The target is an HTH LytTR-type domain-containing protein from Draconibacterium.

Target sequence: MQRIIITTARYSELVNTQTIVYCKAEGSYTRLVLENNKQILISRNLSWLENFIESSLFIRPHRSFLVNLGYINRVFVNEGKIGLTKGVDIPVSRYKSKQVLEALHKFCLE

Starting minibinder: DEEERVRRLVAEVASSYDPRGDNRTFSRLTRSARARLNPRQRRRFDAGMTEFVNERDAAEAEQ

Here is the predicted structure of the unmutated complex.
Amino acid sequence: MQRIIITTARYSELVNTQTIVYCKAEGSYTRLVLENNKQILISRNLSWLENFIESSLFIRPHRSFLVNLGYINRVFVNEGKIGLTKGVDIPVSRYKSKQVLEALHKFCLE
Amino acid sequence: DEEERVRRLVAEVASSYDPRGDNRTFSRLTRSARARLNPRQRRRFDAGMTEFVNERDAAEAEQ
């Protein structure tokens, strides 16, 4: 169980990476979307966050998205996207389709 | 003054943020604003940007 510390202007917040559903690039910043619908904007880009987490729980299906494998419930093979819980769809770049499926197979025990 | 100018820039750019949107305008304006700032101003700008957005989102959640 990995926790990360996210420092804002006023405080440091501890976030359990397992509760992060996905992260979206927002220019120079990153928006974290948590399972309780809380969102946090941090002043680090998505590539920094991807390397910082150091978790096999996350995959980068698109340059703008880092996704927790545990929240993926559908893969739309012909539409180039994945469906997360709560109806959020994340695009998958053409170069990443096989990586996404391989990661899901490793993550799922079946 | 310089601090006031950075604060005004934050308010101007951060108001374009939409948590449900793709934020192309927000991203473009942020990049443009940051390119005109020195490292100290940029750190203050970034801190203000995230504070503005996070505080607004927290206030809306409380209703």
């Amino acid at each position: 169980m990995q926790r990360i510390i996210i420092t804002t202007a006023r405080y440091s917040e501890l976030v359990n990476t397992q509760t992060i559903v996905y992260c979206k690039a927002e220019g120079s910043y990153t928006r974290l979307v948590l399972e309780n619908n809380k969102q946090i904007l941090i002043s680090r880009n998505l590539s920094w966050l991807e390397n910082f987490i150091e978790s096999s729980l996350f995959i980068r299906p698109h340059r703008s998205f880092l996704v927790n494998l545990g929240y993926i419930n559908r893969v739309f093979v012909n539409e180039g996207k994945i469906g997360l819980t709560k109806g959020v769809d994340i695009p998958v770049s053409r170069y990443k389709s096989k990586q996404v499926l391989e990661a899901l197979h490793k993550f799922c025990l079946e | 003054d310089e601090e006031e100018r950075v604060r005004r820039l934050v308010a101007e750019v951060a108001s374009s943020y939409d948590p449900r949107g793709d934020n192309r305008t927000f991203s473009r304006l942020t990049r443009s604003a940051r390119a005109r700032l020195n490292p100290r101003q940029r750190r203050r700008f970034d801190a203000g940007m995230t504070e503005f957005v996070n505080e607004r989102d927290a206030a809306e959640a409380e209703q």

Every structure and binding outcome here is a computed prediction, and nothing has been measured.

## Mutant 1: F26L, S27L, T50V

In binder helix 2, F26 rests against target Y29 and S27 hydrogen-bonds to the backbone of target G27. In helix 3, T50 sits on target L41, I42 and S43. The trio is worth a look because it leaves predicted binding about where it was, so the starting design remains the current lead.

L26 loses steady contact, L27 leans on target E26, and V50 adds target Y29 to its partners. Binder D57 gains a salt bridge to target R31, while binder P19 and N23 lose hydrogen bonds. Gains and losses may cancel.

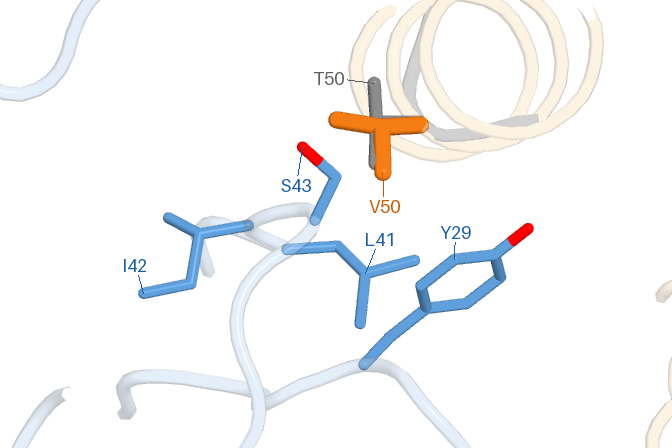
T50V beside target Y29, L41, I42 and S43, with the old side chain gray, the new one orange and target residues blue. Only one of the repeated predictions is pictured each time, with dashes for its possible hydrogen bonds; the discussion ignores those that don't recur across predictions.

## Mutant 2: F26V, V53I, N54D

Binder F26 touches target Y29. V53 and N54, in helix 3, lie against target strand residue L41, and N54 also hydrogen-bonds to its backbone. Per the run, these edits appear to compromise predicted binding severely.

No reliable complex emerges. Aspartate lacks asparagine's side-chain hydrogen-bond donor, which could matter beside a strand backbone, but either of the other edits could be responsible.

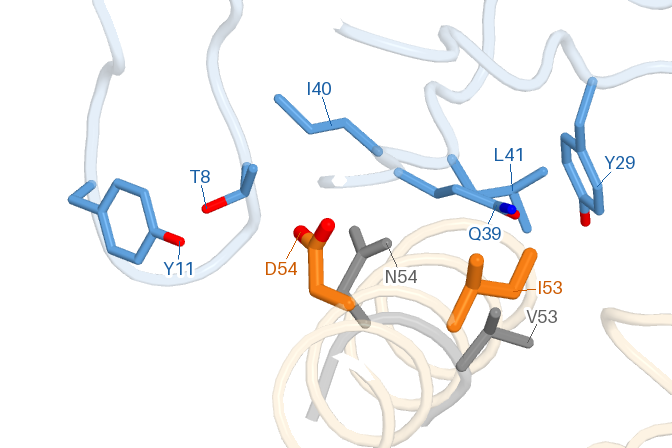
N54D and V53I overlaid on the lead's pose, near target Y29, I40 and L41.

## Mutant 3: E51K

Binder E51, in helix 3, only grazes target loop residues A9 and R10. Per the model, E51K probably lowers affinity for the target.

K51 settles against target A9, and binder P19 and N23 lose their hydrogen bonds to target R31 and E26. A plausible cause is the charge reversal, which puts a positive side chain near the target's arginine.

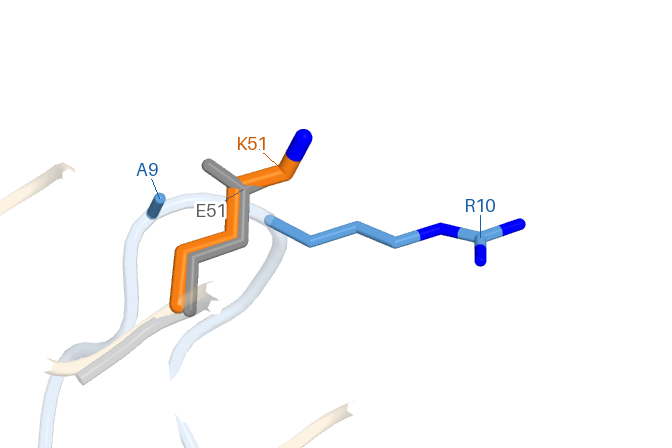
E51K with target A9 and R10.

## Mutant 4: R34M, D46T, A47I

Binder R34, in helix 2, lies against target S28. In helix 3, D46 touches and hydrogen-bonds to target Y29, while A47 has no steady partner. Binding is evaluated for the three together, and they hurt it badly in the prediction.

The model cannot place the binder with confidence. Removing the charged groups beside target S28 and Y29 may undo a polar fit, though no edit is isolated.

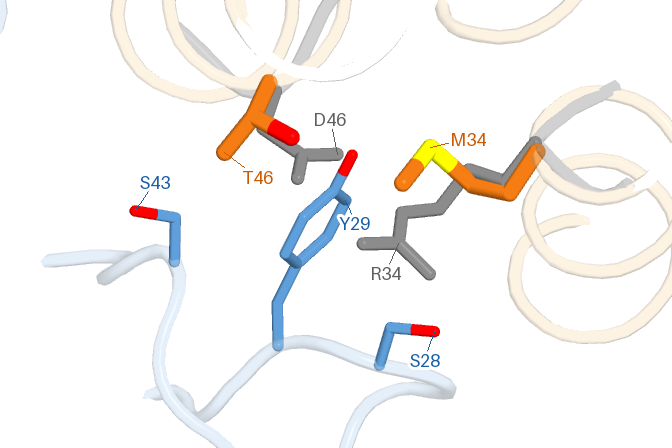
D46T and R34M overlaid on the lead's pose, near target S28, Y29 and S43.

## Mutant 5: G21D, T30V, E55W

Binder loop residue G21 brushes target K24 and R31, T30 in helix 2 meets target Y29, and E55 in helix 3 just reaches target R10. The set is notable for sharply impairing predicted binding.

Without a dependable pose, the cause is open. The loop may need glycine's flexibility, or tryptophan may suit the neighboring arginine less well than an acid does.

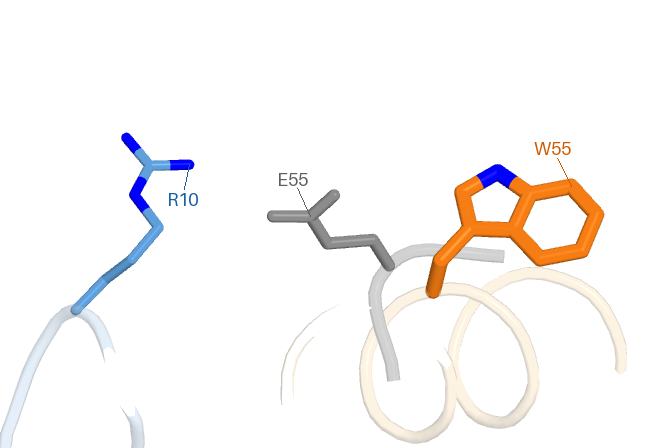
E55W overlaid on the lead's pose, near target R10.

## Mutant 6: D22H, F45H, M49L

The backbone of binder loop residue D22 hydrogen-bonds to target K24. In helix 3, M49 lies against target Y29, which F45 only skims. Per the run, the combination appears to weaken predicted binding greatly.

The binder's placement becomes uncertain. Branched leucine may fit the tyrosine poorly, or a polar histidine at 45 may disturb the binder's own packing.

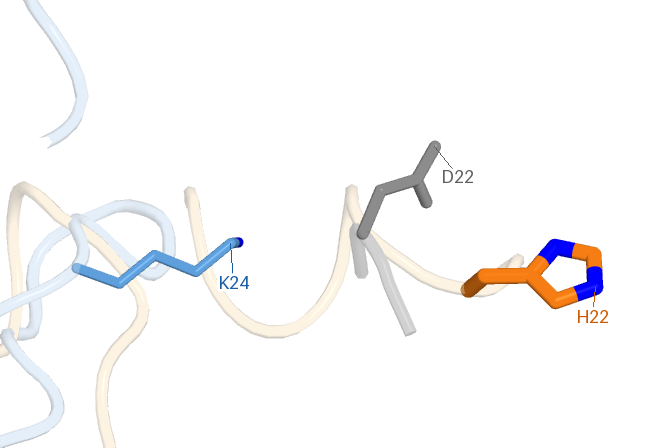
D22H overlaid on the lead's pose, near target K24.

## Mutant 7: Y17F, F26Y, N54L

Binder loop residue Y17 touches target E26 and hydrogen-bonds to target R31. F26 meets target Y29, and N54 bonds to the backbone of target L41. Per the model, these edits probably lower affinity by a wide margin.

No convincing complex forms. Y17F and N54L each remove a hydrogen-bonding group, while F26Y adds a hydroxyl that needs room. Their effects cannot be separated.

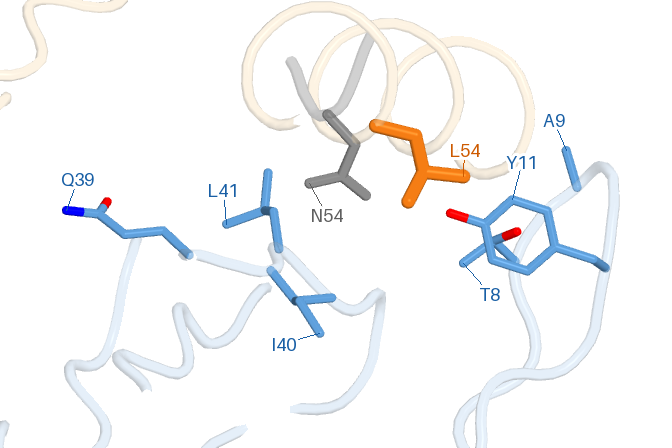
N54L overlaid on the lead's pose, near target Q39, I40 and L41.

## Mutant 8: A47L

Binder A47, in helix 3, makes no lasting contact with the target. On evaluation, A47L neither helps nor hurts predicted binding, and it is not kept.

The leucine finds no steady partner either, so its extra hydrophobic surface presumably goes unused in this setting.

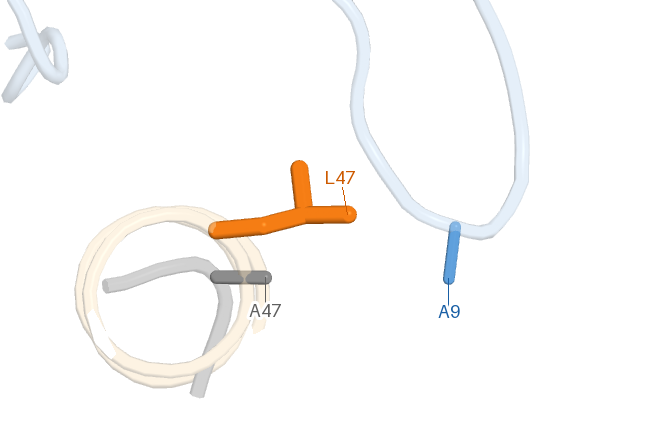
A47L with target A9.

## Mutant 9: D57F

Binder D57, late in helix 3, has no consistent target partner. D57F is worth a look because it improves predicted binding, and this mutant becomes the current lead.

F57 makes no steady contact, and binder Y17 loses its hydrogen bond to target R31, so the contacts do not explain the gain. Phenylalanine generally suits a helix better than aspartate, which might help indirectly.

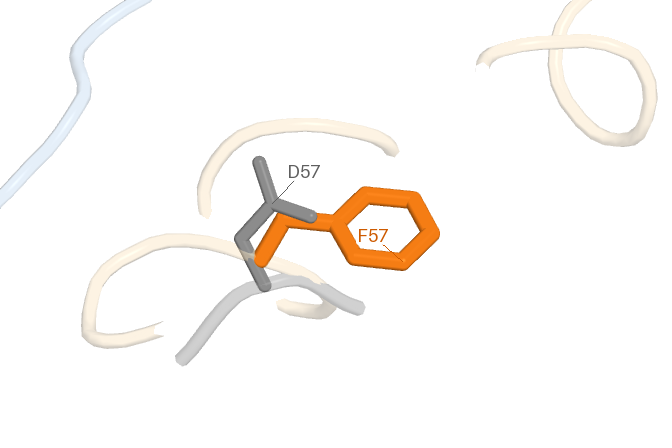
D57F, with no target residue close enough to draw.

## Mutant 10: P19H, D22A, N54H

Binder loop residues P19 and D22 make backbone hydrogen bonds to target R31 and K24, respectively. N54 now touches target I40 as well as bonding to L41. Per the run, the edits appear to compromise predicted binding heavily.

Both loop bonds survive, and H19 adds one to target Q39. H54, however, loses the hold on target I40 and L41 and only grazes Y11 and Q39. Binder Y17 also leaves target L41. A looser grip on that strand may explain the drop, though no single edit can be blamed.

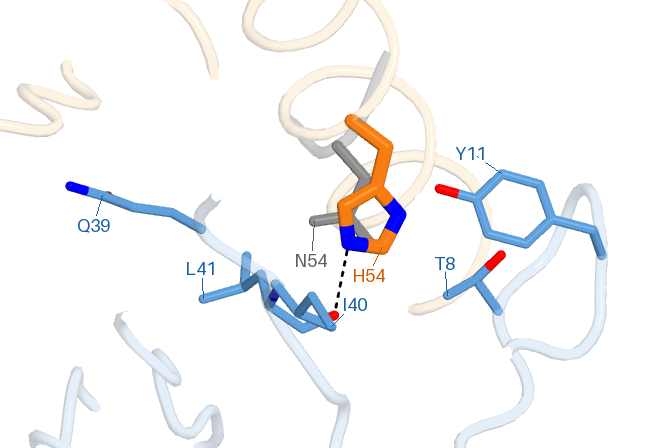
N54H with target Y11, Q39, I40 and L41.

## Mutant 11: M49E, E51S, A61V

Along binder helix 3, M49 contacts target Y29, E51 contacts target R10, and A61 contacts target N37. Per the model, changing all three probably cuts affinity steeply.

There is no trustworthy pose to inspect. The mutant puts a charge against the target's tyrosine ring and removes an acid beside its arginine, and either could be costly.

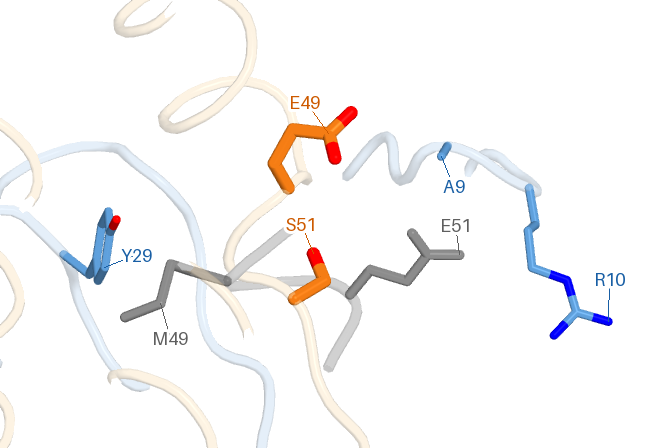
E51S and M49E overlaid on the lead's pose, near target A9, R10 and Y29.

## Mutant 12: S27F

Binder S27 hydrogen-bonds to the backbone of target loop residue G27. When evaluated, S27F hurts predicted binding.

F27 lies against that glycine without the bond, and binder N23 stops packing against target E26. A new salt bridge from binder E51 to target R10 does not rescue it. Mutant 1 gave up the same hydrogen bond at no net cost, so the bulky ring may be the greater problem.

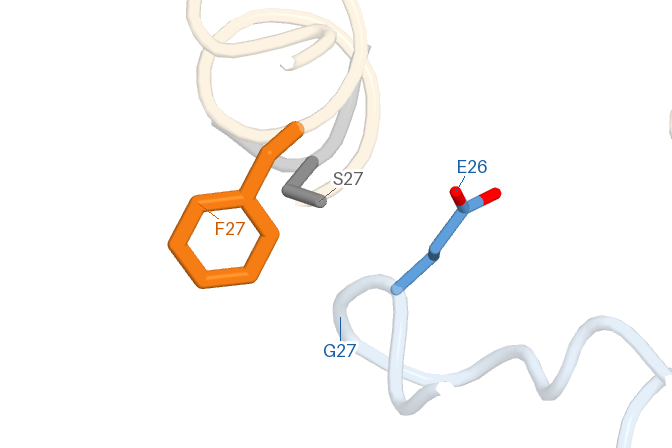
S27F with target E26 and G27.

## Mutant 13: N23D

Binder loop residue N23 touches and hydrogen-bonds to target E26. N23D is of interest because it does not appreciably move predicted binding, and the current lead stands.

D23 trades that bond for a salt bridge to target K24, while binder P19 and D22 lose their backbone bonds. With opposite target charges so close together, an acid here seems to exchange interactions more than add them.

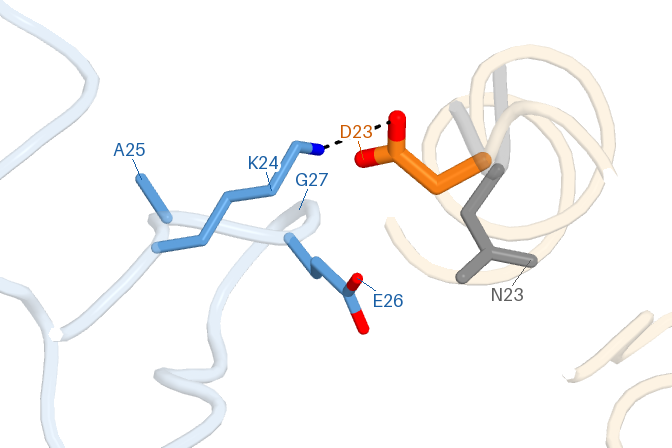
N23D with target K24, A25, E26 and G27.

## Mutant 14: T50V

Binder T50 sits against target L41, I42 and S43. Per the run, T50V on its own appears to boost predicted binding, and it joins D57F in the current lead.

V50 keeps the same partners, and binder Y17 shifts from target L41 to hydrogen-bond with E26 and R31. Valine has threonine's shape with a methyl in place of the hydroxyl, which probably suits this largely hydrophobic patch. In mutant 1, the accompanying edits or the different background may have masked the benefit.

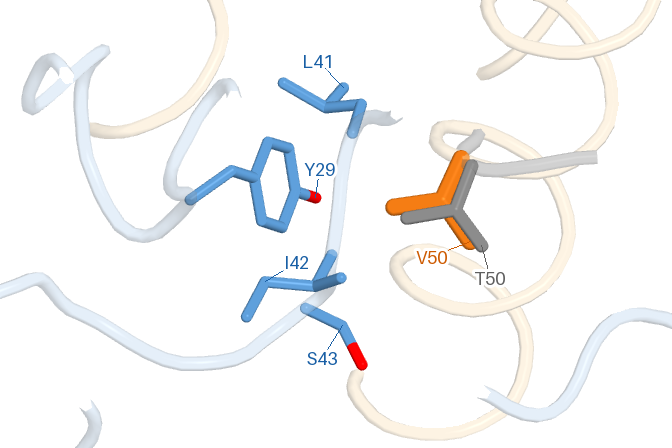
T50V with target Y29, L41, I42 and S43.

## Mutant 15: D46H

Binder D46 touches and hydrogen-bonds to target Y29. Per the model, D46H probably lowers affinity.

H46 keeps both interactions, but binder R34 loses its hydrogen bond and packing with target S28. The small, charged aspartate may organize this corner better than an imidazole ring can.

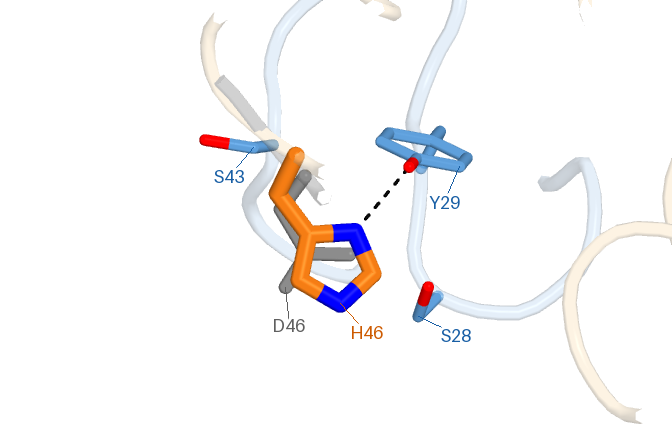
D46H with target S28, Y29 and S43.

## Mutant 16: M49Q

Binder M49 rests on target Y29. Evaluation of M49Q shows no real change in predicted binding, and methionine stays.

Q49 also lies against the tyrosine, suggesting that a flexible, uncharged chain of similar length is enough. Binder R34 again loses target S28, so that loss alone is unlikely to explain mutant 15.

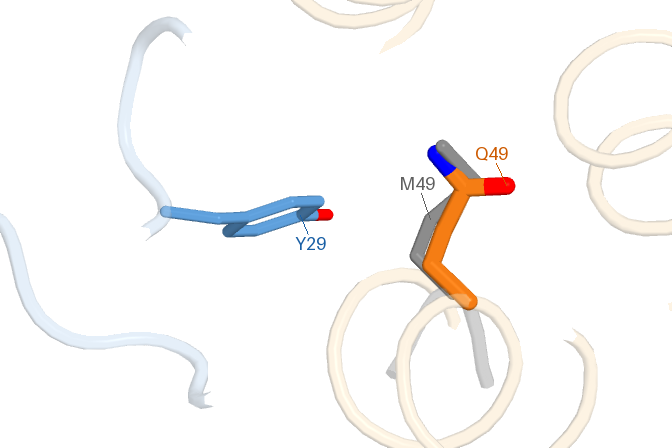
M49Q with target Y29.

## Mutant 17: S27I, A47L, G48L

Binder S27 bonds to the backbone of target G27, while A47 and G48 in helix 3 have no steady partners. The trio is worth a look because it improves predicted binding, and all three edits pass into the current lead.

I27 lies against target E26 and G27. L47 covers target T7, T8 and A9 and makes a backbone-to-backbone hydrogen bond with A9. L48 also meets target A9, and binder V50 now reaches target T8. The interface thus spreads onto another target loop, and replacing glycine may also steady the helix. A47L alone was neutral on an earlier lead, so the gain may depend on the combination.

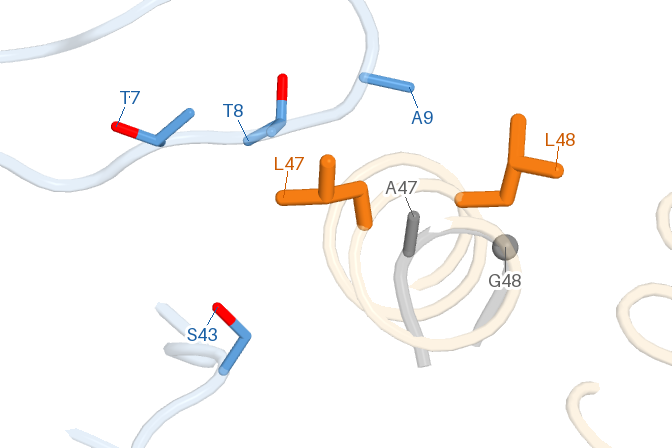
A47L and G48L with target T7, T8, A9 and S43.

## Mutant 18: N23E, N54H, F57L

Binder N23 bonds to target E26, N54 holds target I40 and L41, and F57 now rests on target Q39 and I40. Per the run, these edits appear to compromise predicted binding.

E23 leaves target E26 for a salt bridge with K24, and binder G21 and D22 lose their backbone bonds. H54 keeps asparagine's contacts this time, while the smaller L57 reaches only target Q39. A loosened binder loop and thinner coverage of the target strand may both contribute.

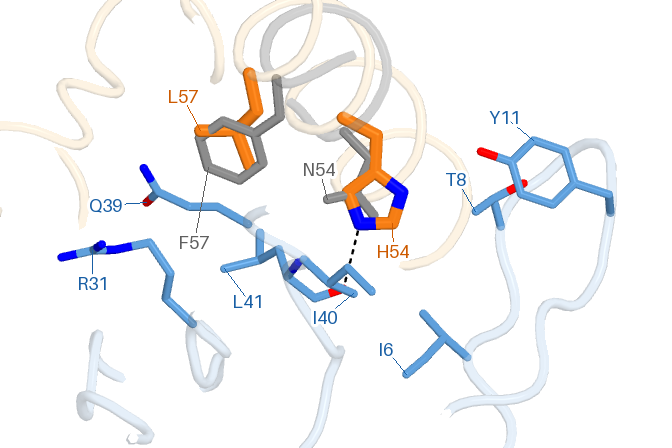
N54H and F57L with target R31, Q39, I40 and L41.

## Mutant 19: G21L

The backbone of binder G21 hydrogen-bonds to target R31. Per the model, G21L probably leaves affinity about the same, and it is not adopted.

L21 only brushes target K24. The bonds from binder positions 21 and 22 disappear, while binder P19 gains packing against target R31. The loop evidently tolerates a side chain here, so glycine's flexibility alone is unlikely to explain mutant 5.

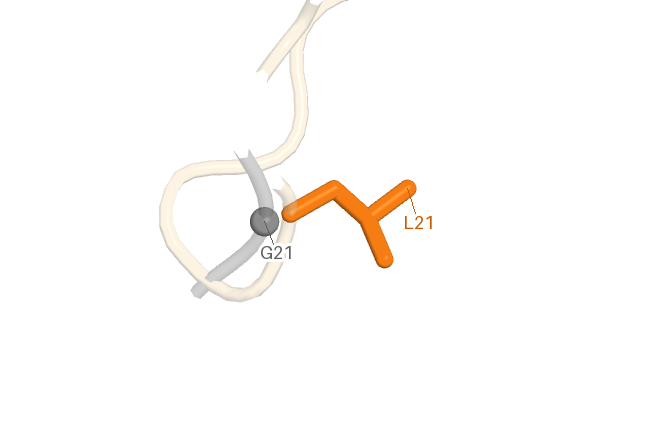
G21L, with no target residue near enough to show.

## The best design

Mutant 17 is the best overall, carrying S27I, A47L, G48L, T50V and D57F. Its predicted binding is far better than the starting design's, and its interface is modelled with confidence.

Final sequence: DEEERVRRLVAEVASSYDPRGDNRTFIRLTRSARARLNPRQRRRFDLLMVEFVNERFAAEAEQ

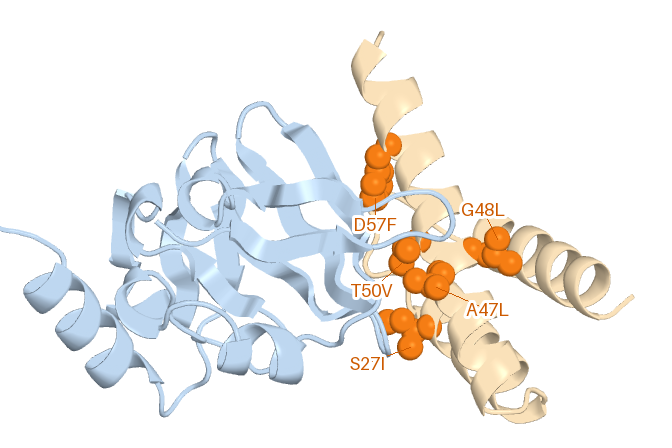
The final complex, with the target pale blue, the binder pale orange and side chains that differ from the start as orange spheres.

## What the target wants

The predictions favor a hydrophobic face on binder helix 3. Valine at 50 fits against target L41 and I42, with V53 alongside. Phenylalanine at 57 helps and eventually covers target Q39 and I40. Leucines at 47 and 48 engage the target's T7 to A9 stretch, and are favored as a set with isoleucine at 27. Binder F26, T30 and M49 surround target Y29, with glutamine an acceptable substitute at 49.

Around that core, the predictions favor keeping the polar partners: aspartate at 46 for target Y29, glutamates at 51 and 55 for target R10, and asparagine at 54 for the backbone of target L41. Every mutant that changes 54 fares worse, though each carries other edits too. The binder loop from Y17 to N23 supplies hydrogen bonds to target K24, E26 and R31, and tolerates some reshuffling without gaining from it.

The clearest things to avoid, according to the model, are lysine at 51, phenylalanine at 27 and histidine at 46. Replacing several established contact residues at once also tends to weaken predicted binding sharply.